# Designing a nanobody against cystatin Pr15a

The target is cystatin Pr15a from Reduviidae: MFTVKLLAFMVVAVSLQHLAEATPKVCAGCPVEVDPNREDIKKSLAHVMAAKNSPDELVRIIKASTQVVNGIKYKVVFEVKNPSTNQVKICKTAYVSRPWEYEGYNVLEFGCKA

The starting nanobody, numbered sequentially along the chain, is: EVQLQESGGGLVQAGGSLRLSCAASGSSISDDTVGWYRQAPGKQREVVAVILGPDYTDYVDSVKGRFTISRDNAKNTVYLQMNSLKPEDTAVYYCNVTRIGSGPKSEWGKGTLVTVSS

Folding the sequences together gives this model.
Amino acid sequence: MFTVKLLAFMVVAVSLQHLAEATPKVCAGCPVEVDPNREDIKKSLAHVMAAKNSPDELVRIIKASTQVVNGIKYKVVFEVKNPSTNQVKICKTAYVSRPWEYEGYNVLEFGCKA
Amino acid sequence: EVQLQESGGGLVQAGGSLRLSCAASGSSISDDTVGWYRQAPGKQREVVAVILGPDYTDYVDSVKGRFTISRDNAKNTVYLQMNSLKPEDTAVYYCNVTRIGSGPKSEWGKGTLVTVSS
């Protein structure tokens, strides 16, 4: 009975630690969730969508994270709408900027689900 | 077209401090991704610190708590305050501006040498 409380406490403690790790001081090199409306997120996503020849229009960015690794890695969750069919999809993408190695972005993932 | 000029490098003892400046001319960098990169002899260039929005900064783990990146938009200048310097911080430090506008384009400074003696 109290072992269940201990497990629940550890889950809560891990969740609080995970939230603290979303700040720069807690988790070295971990992704940091950022304001999805930041100009750098909007601009970089627009280039990635264009590079993928996406027929969709961006509706909104739902969430985004950045990470300083070997370069700057972006992960973005966003909503799009096909202007011809009005179909709405939720998309996820991951891309990396390494300006000493290449121009633009190296797209690791790009996928959408209705 | 933007041109970048770094300054503030030099020789400093371990534990000391330096402030690097990256002055931009030609156009404003206030809305661009800006950052400091470094290259030690025989190694690839690596990210040190970046500004990814008005106030969002991030750092490579080895410099967190010791280095601070900032931007003064009135002076069109990016700074890197380097405290508690270590010999492994010895490198040529480069400023970079990544313009995303009508096409992603990076501009680099010529670099400034930082040497940290033990």

All structures and binding effects here are computed predictions, not measurements.

1. We begin with D58L in the binder's CDR2. The starting design has no reliable placement on the target, so we cannot say what Asp58 touches. The change is predicted to impair binding. Trading a carboxylate for a hydrophobic side chain leaves the placement unresolved, and the starting design remains our best so far, the incumbent.

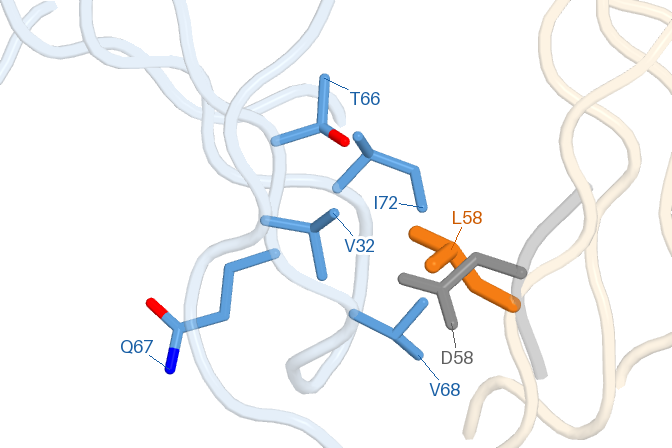
D58L is shown with the old side chain in gray, the new one in orange, and target residues including Thr66, Val68 and Ile72 in blue. Dashes in these pictures mark polar contacts in a single prediction; only those that persist from model to model count as bonds in the text.

2. Y56F removes the hydroxyl from CDR2's Tyr56, whose partners are likewise unknown. This variant is expected to reduce affinity. It finds no definite position either, so contacts offer no explanation.

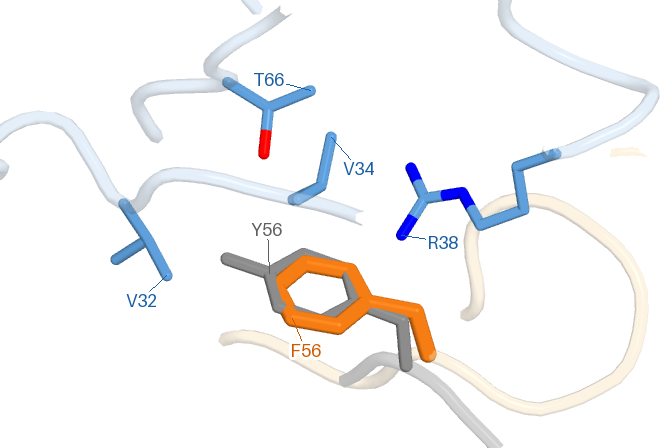
Y56F appears with target Val32, Val34, Arg38 and Thr66.

3. T33V+K105R alters Thr33 in CDR1 and Lys105 in CDR3, neither with known partners. Together they are predicted to destabilize the complex. The binding geometry stays uncertain, and this variant cannot separate their effects.

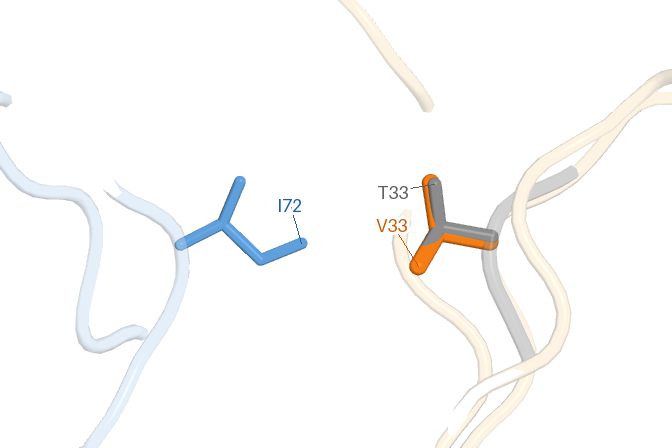
T33V is drawn with target Ile72, the old binder laid onto the new pose.

4. Now take K105R alone, which keeps the positive charge of the still unplaced Lys105. It is predicted to be damaging, again without a dependable structure. The previous setback therefore need not have come from T33V.

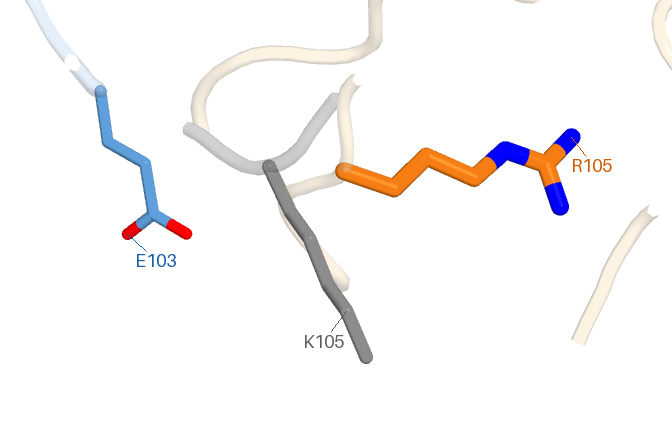
K105R is shown with target Glu103.

5. S106N replaces CDR3's Ser106, also without assignable contacts, with a longer amide. The change is predicted to improve binding and gives us a new incumbent. A defined complex emerges: binder Asn106 rests against target Pro99 and Glu103, hydrogen bonding to Glu103 through both backbone and side chain. The amide's extra reach may help settle the loop.

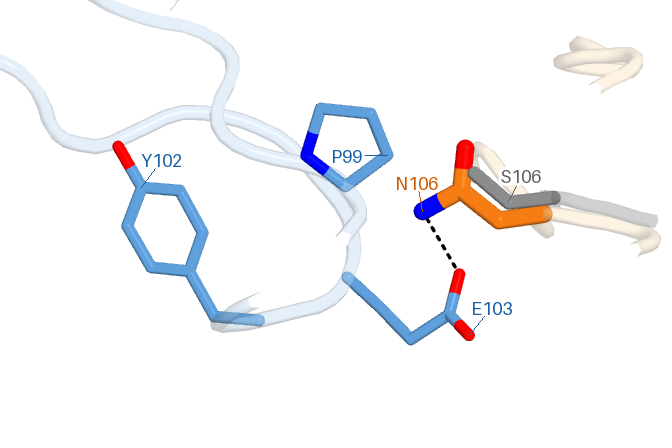
S106N appears with target Pro99, Tyr102 and Glu103.

6. Y56D puts an acid in place of binder Tyr56, which now lies against target Val34 and Arg38. We expect reduced affinity. Asp56 forms a salt bridge with Arg38 but loses Val34, suggesting that the charge pair does not repay the loss of the ring.

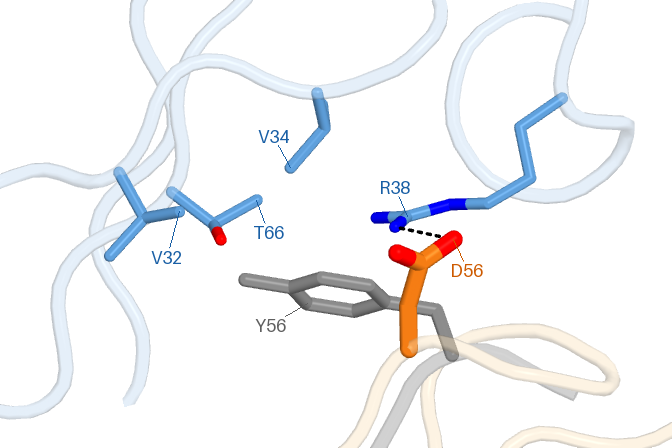
Y56D is drawn with target Val32, Val34, Arg38 and Thr66.

7. L52T shortens CDR2's Leu52, which contacts target Thr66 and Ile72. The variant is predicted to destabilize the complex greatly. The binder no longer has a convincing placement, perhaps because threonine is too short to span this gap.

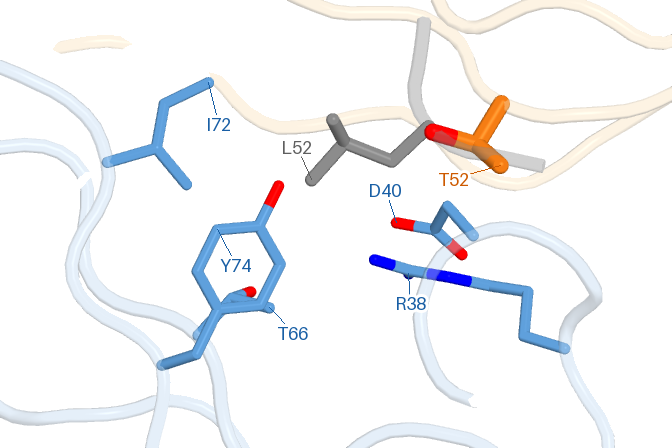
L52T is shown among target Arg38, Asp40, Thr66, Ile72 and Tyr74.

8. P104Y changes CDR3's Pro104, which sits against target His47, Gly104 and Tyr105. It is expected to enhance affinity greatly and is carried forward. Binder Tyr104 meets target Glu103, Gly104 and Tyr105, while binder Ile100 gains contact with Tyr105. Binder Asn106 gives up its hydrogen bonds and close contact with target Pro99. A broad ring and a freer backbone plausibly let the loop fit better overall.

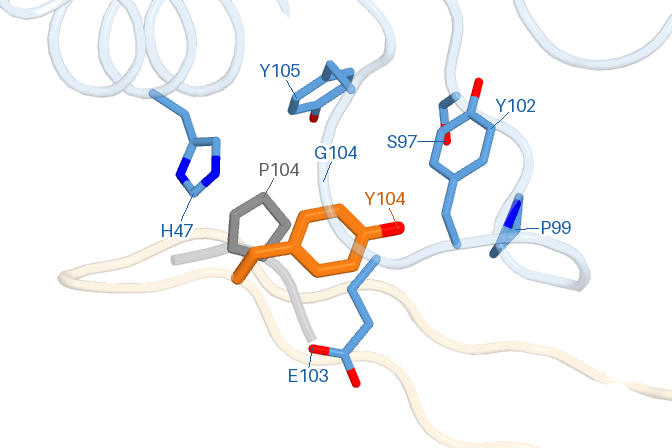
P104Y appears with target residues including His47, Glu103, Gly104 and Tyr105.

9. Y59F+N106G alters two lightly engaged binder residues: Tyr59 in CDR2 grazes target Val68, and Asn106 now only brushes target Pro99 and Glu103. The pair is predicted to impair binding severely. No clear complex remains, which such faint contacts hardly explain. Glycine may loosen CDR3, but neither change is tested alone.

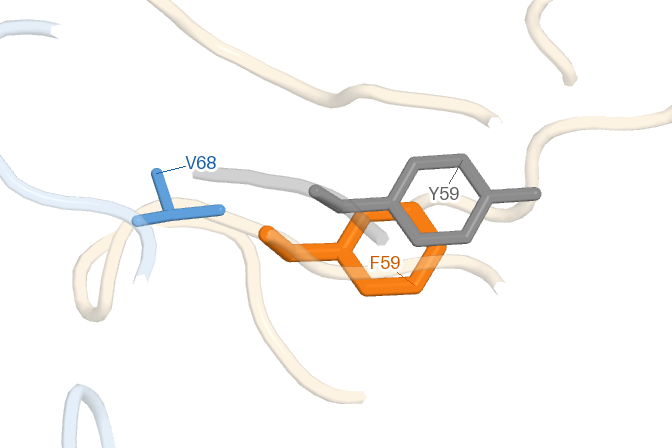
Y59F is drawn with target Val68.

10. Y104E swaps the binder's ring beside target Glu103, Gly104 and Tyr105 for a carboxylate. This is predicted to be highly damaging. The placement becomes uncertain, probably because aromatic surface is lost and a negative charge arrives near target Glu103.

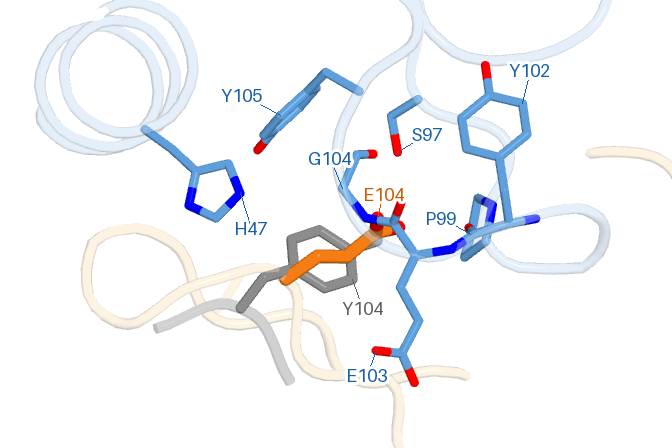
Y104E is laid onto the earlier design's pose, with target residues including Glu103, Gly104 and Tyr105.

11. Y56F returns, this time with binder Tyr56 touching target Val34 and Arg38. A large reduction in affinity is expected. Phe56 keeps both partners and adds target Val32; elsewhere, binder Leu52 gains target Asp40, and binder Val47 loses target Trp100. The hydroxyl may suit this partly charged patch, but the contacts do not explain so large an effect.

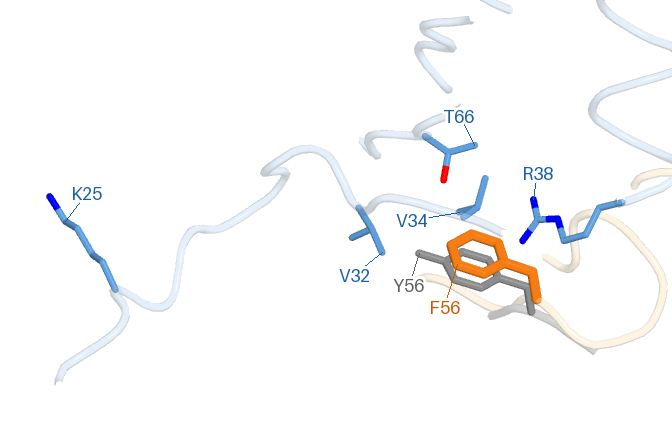
Y56F is shown with target residues including Val32, Val34 and Arg38.

12. L52H introduces a polar ring where binder Leu52 meets target Arg38, Thr66 and Ile72. Predicted to stabilize the complex, it joins the incumbent. His52 lies against target Arg38 and Asp40 and hydrogen bonds to Asp40. Binder Tyr56 trades target Val34 for a hydrogen bond to Asp35, binder Asp58 bonds to target Thr66, and binder Val60 reaches target Val68. Histidine seems to support a polar network across CDR2.

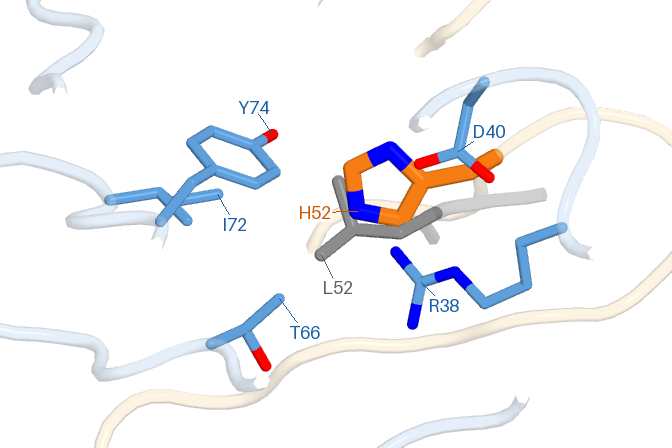
L52H appears among target Arg38, Asp40, Thr66, Ile72 and Tyr74.

13. D31P+Y56H changes CDR1's Asp31, which skims target Lys43, and binder Tyr56, which contacts target Arg38 and hydrogen bonds to Asp35. The pair is predicted to be tolerated, with binding about unchanged, so the incumbent stays. Pro31 still skims Lys43, His56 keeps only Arg38, and binder Ile100 loses target Ser44. Another polar ring may suffice at position 56, although Pro31 could be compensating.

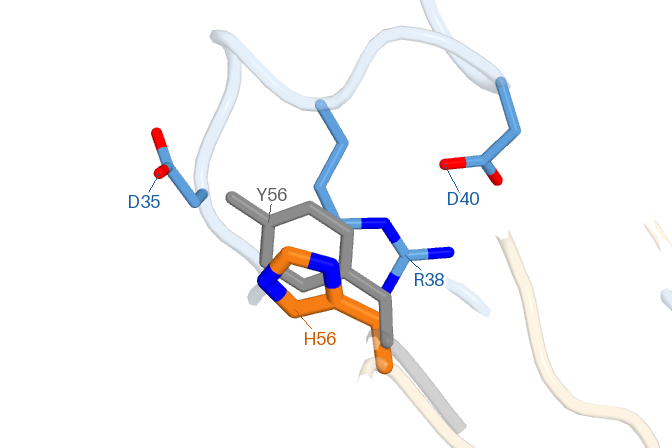
Y56H is drawn with target Asp35, Arg38 and Asp40.

14. H52W enlarges binder His52, the neighbor of target Arg38 and hydrogen bond partner of Asp40. The prediction is sharply impaired binding. The variant has no trustworthy placement, and we can infer that the indole is too bulky for a site that accepts leucine or histidine.

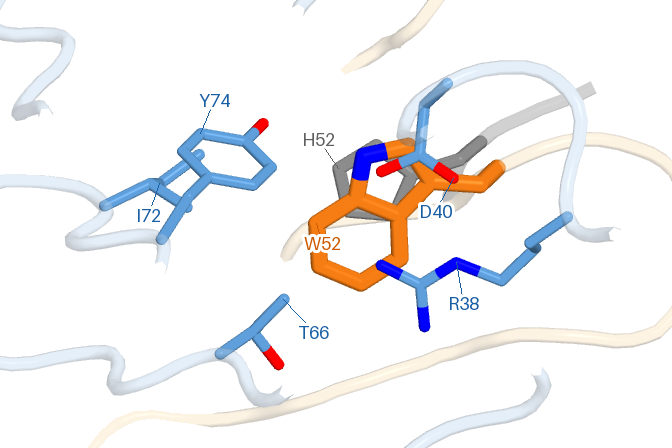
H52W is shown among target Arg38, Asp40, Thr66, Ile72 and Tyr74.

15. I100N+N106F makes two changes in CDR3, where Ile100 leans on target Lys43, Ser44 and Tyr105, and Asn106 grazes target Pro99 and Glu103. The complex is predicted to be strongly destabilized. Phe106 meets target Pro99, Tyr102 and Glu103, but Asn100 retains only a glancing contact with Lys43. Binder Val47 gains target Ile72, while binder Tyr56 loses its bond to target Asp35 and binder Asp58 leaves target Val68. Losing isoleucine's hydrophobic surface is a plausible cause, though the changes are not separated.

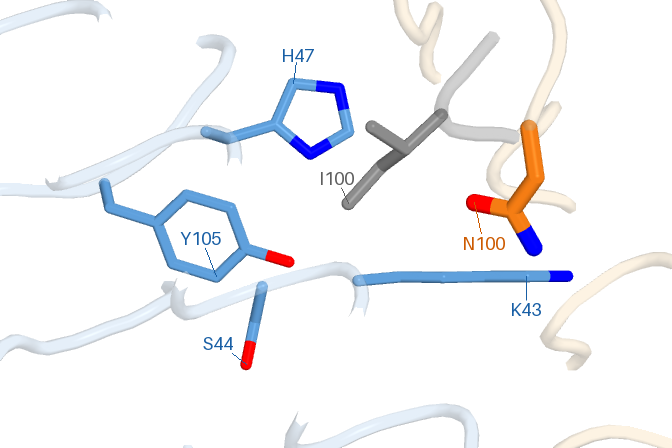
I100N appears with target Lys43, Ser44, His47 and Tyr105.

16. Y56D comes up again, now with binder Tyr56 against target Arg38 and hydrogen bonded to Asp35. It is expected to reduce affinity. Asp56 touches only Arg38, without a salt bridge, and binder Ile100 loses target Ser44. The missing ring probably matters again, and Asp35 may repel the new acid.

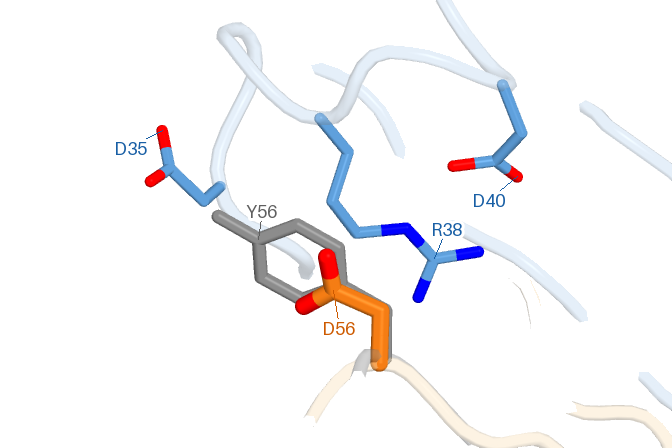
Y56D is drawn with target Asp35, Arg38 and Asp40.

17. G53D+T98I changes Gly53 in CDR2 and Thr98 in CDR3, neither in consistent contact with the target. The pair is predicted to be advantageous, and both are kept. Asp53 just brushes target Glu39, while Ile98 and binder Asn96 settle against target Pro99. Binder Asp31 gains a backbone hydrogen bond to target Lys43, and binder Val47 reaches target Ile72. Binder His52 and Asp58 lose their packing against target Arg38 and Val68, respectively. Better burial of Pro99 could explain the gain, but neither change can take sole credit.

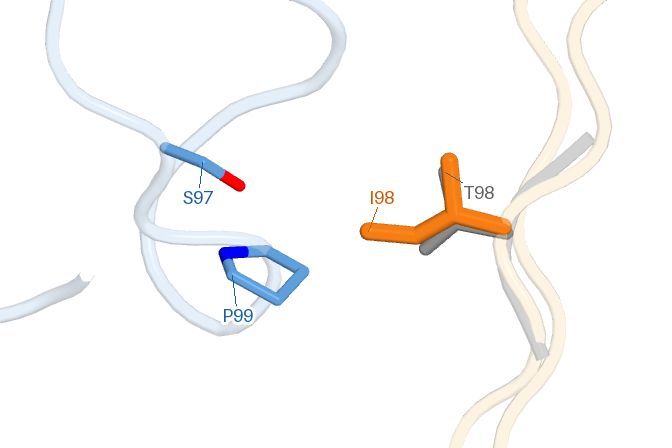
T98I is shown with target Ser97 and Pro99.

The best design overall carries L52H+G53D+T98I+P104Y+S106N. These changes are predicted to improve binding greatly over the start, and the interface is modelled with confidence.

Its sequence is: EVQLQESGGGLVQAGGSLRLSCAASGSSISDDTVGWYRQAPGKQREVVAVIHDPDYTDYVDSVKGRFTISRDNAKNTVYLQMNSLKPEDTAVYYCNVIRIGSGYKNEWGKGTLVTVSS

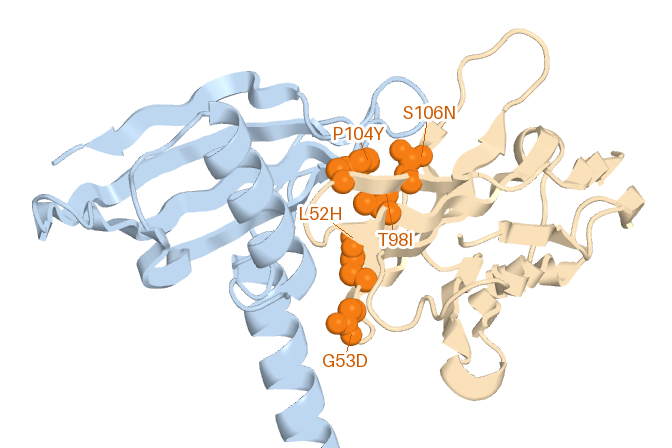
The whole final complex shows the target in pale blue, the binder in pale orange, and the side chains that differ from the start as orange spheres.

So what does this target want? In CDR3, the predictions favor hydrophobic and aromatic surface: tyrosine at 104 against target Glu103, Gly104 and Tyr105, and, on evidence from paired changes, isoleucines at 100 and 98 against target Tyr105 and Pro99. Asparagine is favored over serine at 106, though its contacts later fade.

In CDR2, they favor polar rings. Binder His52 ends up hydrogen bonded to target Arg38 and Asp40, and binder Tyr56 to target Asp35, while binder Asp58 adds a salt bridge to Arg38 and a hydrogen bond to target Thr66. The framework also contributes in the model, although it is never varied: Tyr37, Arg45, Val47 and Trp108 surround target Trp100.

The predictions argue against a short or oversized side chain at binder position 52, aspartate or phenylalanine at 56, and glutamate at 104. They also caution against judging a change by one attractive contact, since a new salt bridge or extra packing can accompany weaker predicted binding.